# An antibody Fv against nitrogen regulatory protein P-II

The surface this antibody covered on nitrogen regulatory protein P-II, from Nitrososphaerota, ran from the end of one helix through a glycine- and proline-containing loop, and across to the start of a second, polar helix. The target sequence may represent a single domain of the protein.

Target: MKRIDAMIPSIKRHAVVTAIMDTGAPGLTIAETRGRGSGKRPLVTAARASVRYIAEYNRTDLIIIIVDESKVQQVVNAIMNAAHTGKAGDGKIFVSTIEDIYDIATKSKSSI

Starting design: VH: QVQLQESGPGLVKPSQTLSLTCTVSAYSITSRVNWNWIRQHPGKGLEWIGYINYFEYTKYNPSLKSRVTISRDTSKNQFSLKLSSVTAADTAVYYCARGPRSKLKPSWGQGTTLTVSS VL: DIQMTQSPSSLSASVGDRVTITCRASQNILNNLAWYQQKPGKVPKPLIYSASKLHSGVPSRFSGSGSGTDFTLTISSLQPEDVATYFCHQSYKAVQTFGAGTKLELK

Predicted starting complex, target first:
Amino acid sequence: MKRIDAMIPSIKRHAVVTAIMDTGAPGLTIAETRGRGSGKRPLVTAARASVRYIAEYNRTDLIIIIVDESKVQQVVNAIMNAAHTGKAGDGKIFVSTIEDIYDIATKSKSSI
Amino acid sequence: QVQLQESGPGLVKPSQTLSLTCTVSAYSITSRVNWNWIRQHPGKGLEWIGYINYFEYTKYNPSLKSRVTISRDTSKNQFSLKLSSVTAADTAVYYCARGPRSKLKPSWGQGTTLTVSS
Amino acid sequence: DIQMTQSPSSLSASVGDRVTITCRASQNILNNLAWYQQKPGKVPKPLIYSASKLHSGVPSRFSGSGSGTDFTLTISSLQPEDVATYFCHQSYKAVQTFGAGTKLELK
């Protein structure tokens, strides 16, 4: 299993989510964040960026998708195509390996 | 090992709603896999009907989507198919199946025959 | 929708023959292709996943190849128990599709 972290502008949420779900990804989790880049700053607001990216300061979504290895390239491409403008602030995608999954309801280790 | 078992009426009258249930044993319905319904018309190939996934997100065959509802009951570890306004063309063997995921072997139920007859 | 075209629709072969069945996708599905075997009156049995990888318990005479749009299932030496209908299946898109099947018979 692979974990995909997509950090994208919140205005792109609908388009990116639609594209991910069209791939047949089993689901996703969205966290609303606030990012801060190296550019001009607005009023002091406490959106926290910087898990992995310098995100734009307004609203940035972290979209987490856990997929089978065979789906990674398709999902990454779907996100990129849906979010791409060619301008700074389009976001970044991180791919990592999931070592273990535990089911809280059963208090047991799930099959990868 | 996972086991899937279809249950339902066997015979349904035209214009009624077909209701089938798949009971899943030795595997959680809330797992990160797709739970599918597939049918096979007499002497024909396989037709994918749709799935429900971990988040209860559903996807349906476009040719059937206006008549299909797939749902799950996590307390009973079951997922269900409803197909409305049935006709004789809906006569088939209906299978439930755990969808593929990497090397995870897909698992199919035994199938249940549905006949639509007056 | 991704259309899956299987060829041939049926074939006859003798025990010991090399048998080749093809499946063509209407668009690139990478390696998201599975093969199923269905014997008469039985439920479909998964053979191959990810285009080329055998499921556990599948005889080594079965092999899969291909990527993108063109895929092949091969039986290196046909056995009597291999008489079945073979289906390809794509799960690349959320909307899934099967090939129409290839009926394999003994001469």

Binder residues are marked HC (heavy chain) or LC (light chain), unmarked residues belong to the target, and numbering is sequential along each chain. Every structure and binding verdict here came from computation, not experiment.

Initially, the HC touched Met21, Pro26 to Leu28 and Asp68, while the LC met Asp22, Lys71 and Gln74. Each mutant was built on, and compared with, the best design so far, called the working design.

## HC Phe55Leu, Tyr57Asp and Ser102Ile

This mutant ranked worse and could not be placed reliably on the target. In CDR-H2, HC Phe55 had rested on Gly27 and Leu28, and HC Tyr57 on Met21. In CDR-H3, HC Ser102 had hydrogen-bonded to Asp68. Losing either ring or the serine hydroxyl could have been responsible.

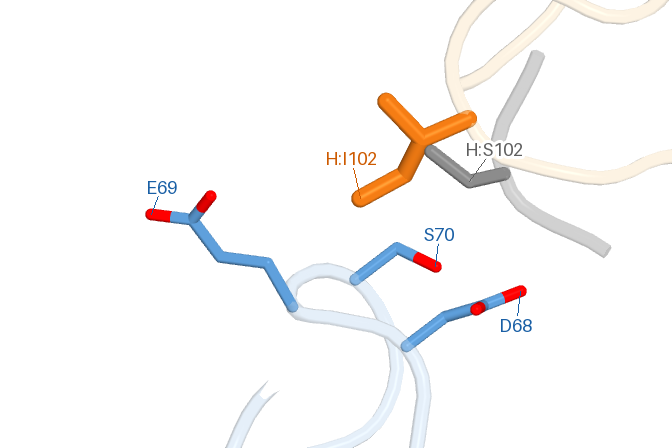
HC Ser102Ile near Asp68, Glu69 and Ser70, with the old side chain gray, the new one orange and target residues blue. Here and below, any dashes link polar atoms that lie close in one sampled model; the text counts only contacts that most of the models share.

## HC Arg101Met with LC Asn32Leu and Tyr92Phe

Together these changes were predicted to be beneficial, and they were kept. Two marginal polar residues gave way to hydrophobic ones that packed: HC Met101 (CDR-H3) against Met1 and Asp68, and LC Leu32 (CDR-L1) against Ser70, Lys71 and Gln74. LC Phe92 (CDR-L3) held on to Gln74 but lost a backbone hydrogen bond to Lys71. Elsewhere, HC Asn34 gained a hydrogen bond to the Gly24 backbone. Closer packing probably helped, though no change was tested alone.

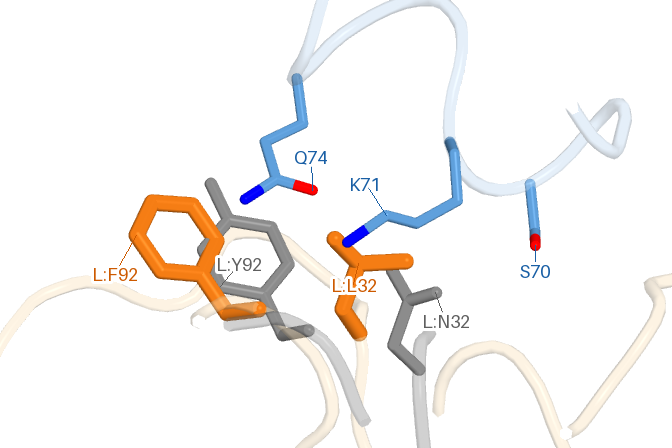
LC Tyr92Phe and Asn32Leu beside Ser70, Lys71 and Gln74.

## HC Arg32Trp

Tryptophan at this CDR-H1 position was predicted to bind better and joined the working design. Arginine had packed only against Ile66. The indole also covered Met1, Pro26 and Gly27, and hydrogen-bonded to the Ile66 backbone. A broad ring apparently suited this largely nonpolar patch.

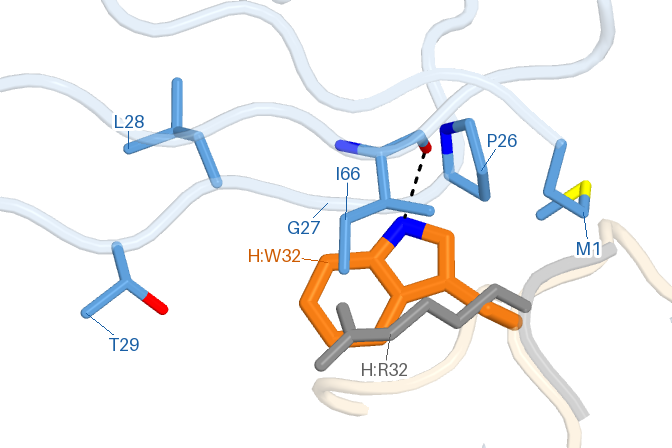
HC Arg32Trp among Met1, Pro26, Gly27 and Ile66.

## HC Asn34Asp with LC Phe92Gly and Ala94Pro

The combination ranked far worse, with no dependable binding geometry. HC Asn34 (CDR-H1) had bonded to Gly24, and aspartate lacks its amide donor. In CDR-L3, glycine removed the ring lying on Gln74, while proline removed a backbone NH where LC Ala94 had paired with the Asp22 backbone. Any of these might have sufficed.

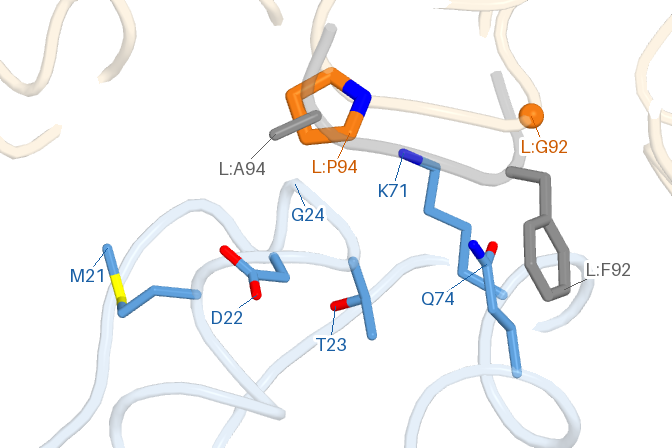
LC Ala94Pro and Phe92Gly near Asp22, Lys71 and Gln74.

## HC Thr30Arg and Lys103Trp with LC Ser91His

These changes were predicted to be deleterious. HC Trp103 (CDR-H3) packed against Met1, Asp68 and Ile112, whereas lysine had only grazed Asp68 and Glu69. HC Arg30 (CDR-H1) found no stable partner, and LC His91 (CDR-L3) kept the backbone bond to Lys71. The contacts did not explain the decline, although a positive charge had been removed near acidic residues.

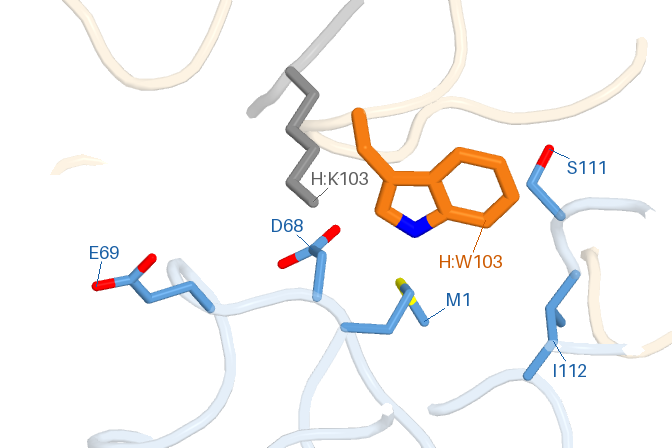
HC Lys103Trp near Met1, Asp68, Glu69 and Ile112.

## LC Leu30Asn

This CDR-L1 change ranked far worse and left the binding position uncertain. Leucine had lain against Gln73 and Gln74. Although these residues are polar, their methylene groups offer a packing surface that the shorter, polar asparagine probably covered poorly.

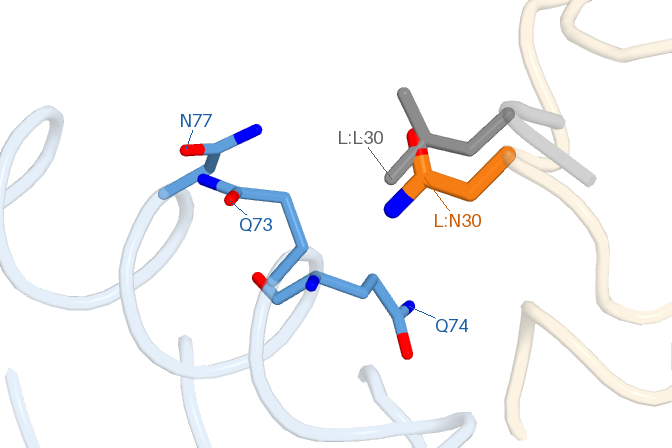
LC Leu30Asn, overlaid on the earlier design's pose, near Gln73, Gln74 and Asn77.

## HC Tyr51Arg and Phe55Arg

With two arginines in CDR-H2, the mutant was predicted to bind far worse, and no convincing complex emerged. HC Tyr51 had only brushed Gly24, but HC Phe55 had covered Gly27 and Leu28. That uncharged loop presumably offered little to compensate for burying charge.

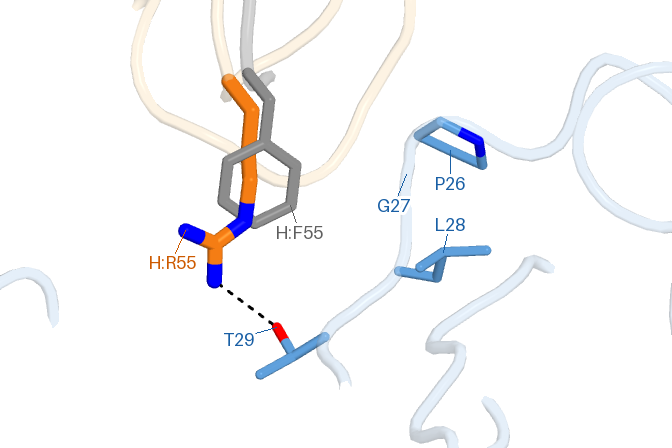
HC Phe55Arg beside Pro26, Gly27, Leu28 and Thr29.

## HC Tyr51Met with LC Leu32Ser

The pair ranked worse. HC position 51 stayed marginal to Gly24, while LC Ser32 merely skimmed Ser70 and gave up leucine's packing on Lys71 and Gln74. The smaller LC side chain was the likelier cause.

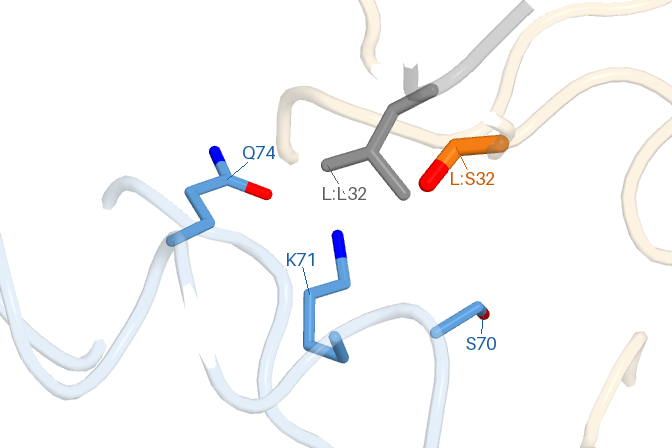
LC Leu32Ser facing Ser70, Lys71 and Gln74.

## HC Tyr54Met with LC Ser91Asp

This mutant was predicted to bind better and became the working design. HC position 54 (CDR-H2) lost its backbone hydrogen bond to Pro26, and LC Asp91 preserved the one to Lys71. HC Trp32 gained packing on Leu28 but lost its bond to Ile66. Aspartate might have complemented the charge of Lys71, but no salt bridge appeared, and the gain remained unexplained.

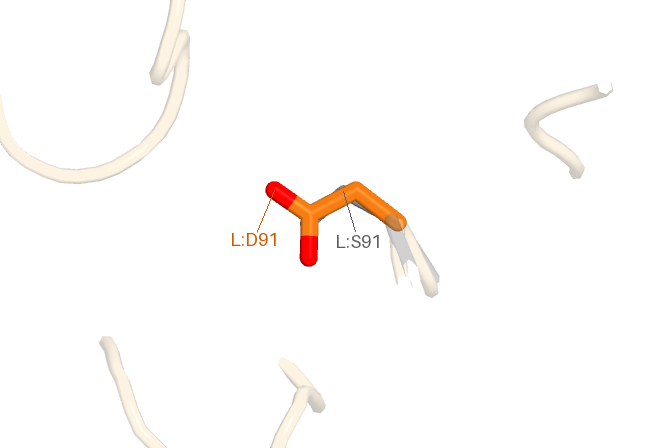
LC Ser91Asp, with no target residue close enough to be drawn.

## HC Tyr27His and Asn34Ser with LC Ser50Thr

A worse ranking followed these changes. HC position 27 (CDR-H1) and LC position 50 (CDR-L2) remained at the fringe, near Ser111 and Ser70 respectively. HC Ser34, perhaps too short, lost asparagine's bond to Gly24 and its packing on Pro26. HC Trp32 also slipped off Gly27 and Leu28.

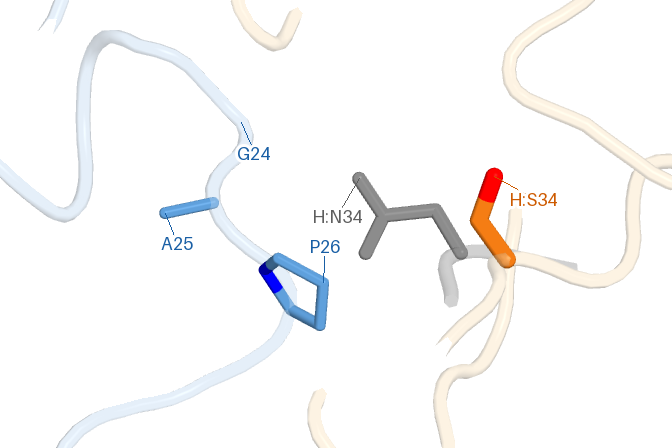
HC Asn34Ser near Gly24, Ala25 and Pro26.

## HC Trp32Phe and Lys103Arg with LC Lys93Arg

The predicted effect of these changes was strongly deleterious. HC Phe32 retained Ile66 but no longer reached Gly27 or Leu28. HC Lys103 had by then formed salt bridges with Asp68 and Glu69, which arginine did not reproduce. LC Arg93 (CDR-L3) kept the salt bridge to Asp22, so suspicion fell on the HC changes.

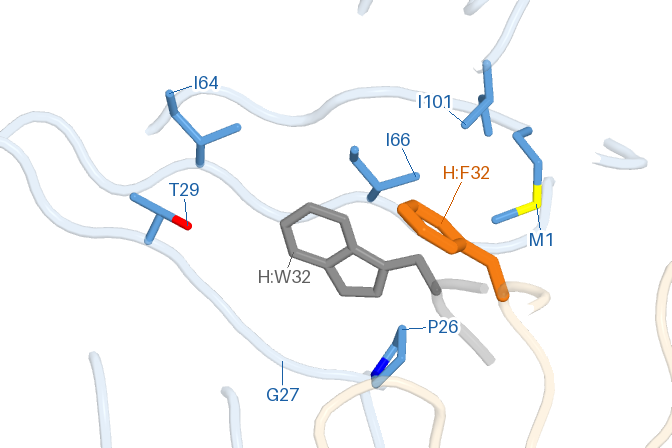
HC Trp32Phe near Pro26, Gly27, Thr29 and Ile66.

## HC Tyr51Asp with LC Leu32Ile and Ala94Met

This mutant ranked far worse and lacked a trustworthy placement. Aspartate put a charge where HC Tyr51 had grazed Met21 and Gly24, and isoleucine reshaped the side chain lying on Ser70, Lys71 and Gln74. Methionine may have crowded the backbone pairing between LC position 94 and Asp22. Their effects could not be separated.

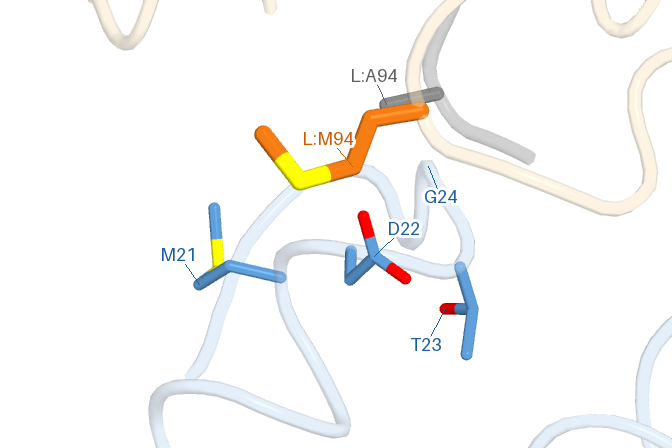
LC Ala94Met, overlaid on the earlier design's pose, near Met21, Asp22, Thr23 and Gly24.

## HC Phe55Tyr with LC Phe92Leu and Lys93Asp

The three changes were predicted to be strongly deleterious. HC Tyr55 stayed on Gly27 and Leu28 and hydrogen-bonded to Thr29, while LC Leu92 kept Gln74 and regained the backbone bond to Lys71. LC Asp93, however, replaced the salt bridge to Asp22 with a like charge, the most plausible culprit. LC Leu30 also lost its packing on Gln74.

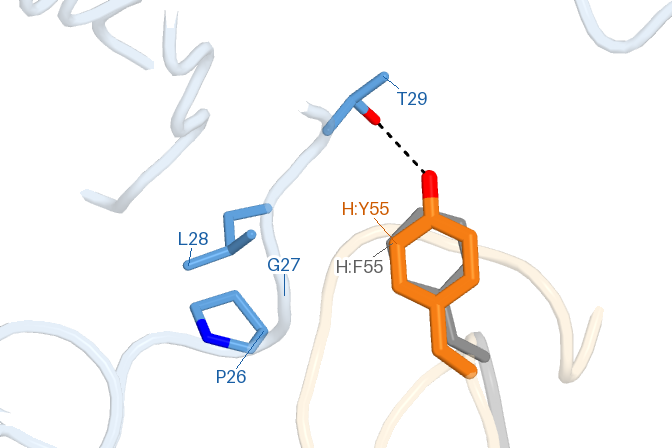
HC Phe55Tyr beside Gly27, Leu28 and Thr29.

## HC Trp32Phe and Asn34Thr

This CDR-H1 pair was predicted to bind far worse. HC Phe32 again packed only on Ile66, and HC Thr34 kept Pro26 but lost the hydrogen bond to Gly24. Both smaller side chains seemed to loosen the hold on the same target loop.

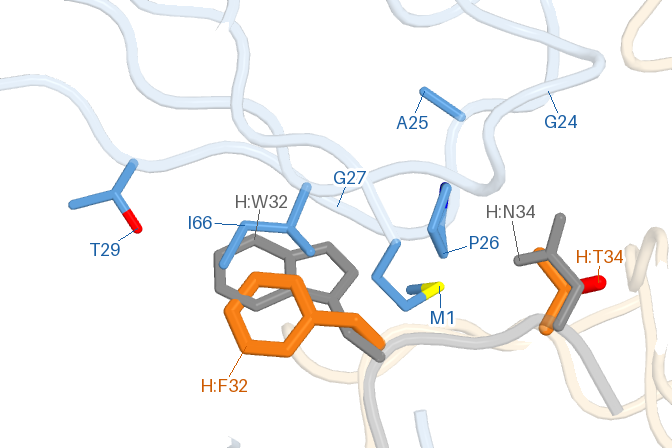
HC Trp32Phe and Asn34Thr around Gly24, Pro26, Gly27 and Ile66.

## HC Asn53Leu with LC Leu32Tyr and Ala94Tyr

These changes ranked far worse, and the modelled complex was unreliable. Leucine could not supply the side-chain hydrogen bond that HC Asn53 (CDR-H2) had made to the Pro26 backbone. The tyrosines may have been too bulky for the close approaches to Lys71, Gln74 and Asp22.

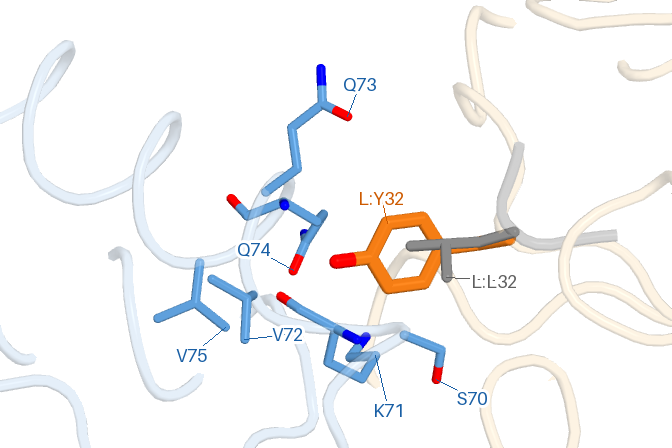
LC Leu32Tyr, overlaid on the earlier design's pose, near Ser70, Lys71 and Gln74.

## HC Lys105Pro

Proline here was predicted to be deleterious. Neither residue at this CDR-H3 position touched the target consistently. HC Met101 gained packing on Ile112, but HC Lys103 lost its salt bridge to Glu69, suggesting an indirect effect through loop shape.

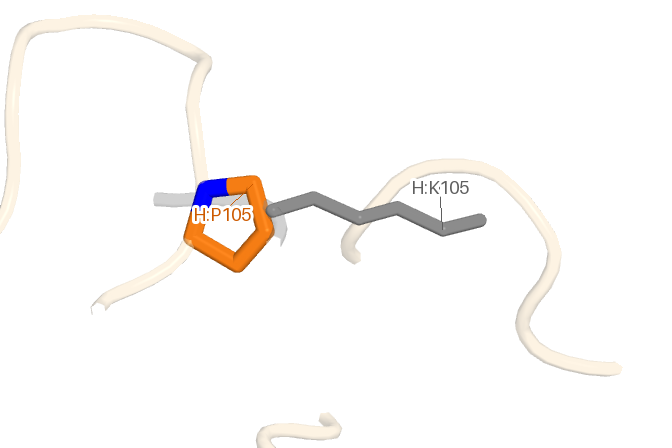
HC Lys105Pro, with no target residue close enough to be drawn.

## HC Thr30Tyr and Gly99Pro with LC Leu30Met

This mutant ranked better and was carried forward. LC Met30 packed on both Gln73 and Gln74, where leucine had by then held only Gln74. HC Tyr30 gave up threonine's hydrogen bond to Asp103, and HC Asn53 lost its bond to Pro26. HC Pro99, like the glycine before it, made no lasting contact, but may have stiffened CDR-H3. No single change could be credited.

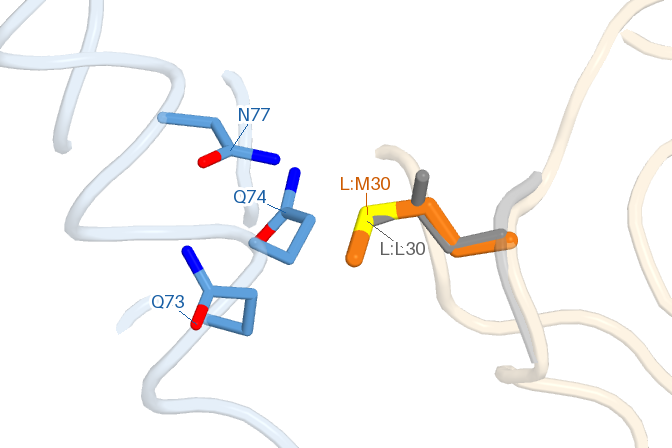
LC Leu30Met beside Gln73, Gln74 and Asn77.

## The final design and the target's preferences

That last mutant was the best overall, ranking far better than the start with a confidently predicted interface. It carried HC Thr30Tyr, Arg32Trp, Tyr54Met, Gly99Pro and Arg101Met, together with LC Leu30Met, Asn32Leu, Ser91Asp and Tyr92Phe.

Final design: VH: QVQLQESGPGLVKPSQTLSLTCTVSAYSIYSWVNWNWIRQHPGKGLEWIGYINMFEYTKYNPSLKSRVTISRDTSKNQFSLKLSSVTAADTAVYYCARPPMSKLKPSWGQGTTLTVSS VL: DIQMTQSPSSLSASVGDRVTITCRASQNIMNLLAWYQQKPGKVPKPLIYSASKLHSGVPSRFSGSGSGTDFTLTISSLQPEDVATYFCHQDFKAVQTFGAGTKLELK

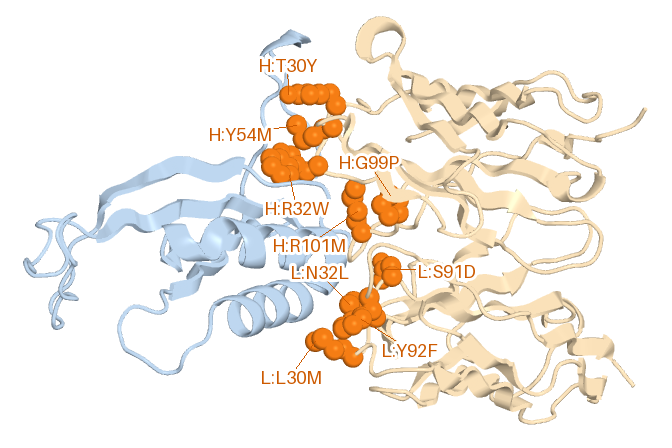
The final complex, with the target pale blue, the binder pale orange and side chains that differ from the start as orange spheres.

On the HC side, the predictions favored tryptophan at position 32, spanning Gly27, Leu28 and Ile66, and asparagine at 34, bonded to the Gly24 backbone. The best design also retained HC Asn53 on Pro26, aromatic rings at HC 55 and 57 over Gly27, Thr29 and Met21, and HC Ser102 bonded to Asp68, with HC Lys103 nearby.

On the LC side, they favored leucine or methionine at position 30 and leucine at 32, against the helix bearing Lys71, Gln73 and Gln74. LC positions 91 and 92 supplied backbone hydrogen bonds to that helix, while Asp22 was best met by a positive charge at LC 93 and a small alanine at LC 94.

The predictions argued against asparagine at LC 30 and proline at HC 105, each tested alone. On weaker evidence from combined changes, they also disfavored shrinking HC 32 or 34, placing charge at HC 51, 55 or 57, shrinking or enlarging LC Leu32, reversing the charge at LC 93, and putting proline or bulk at LC 94.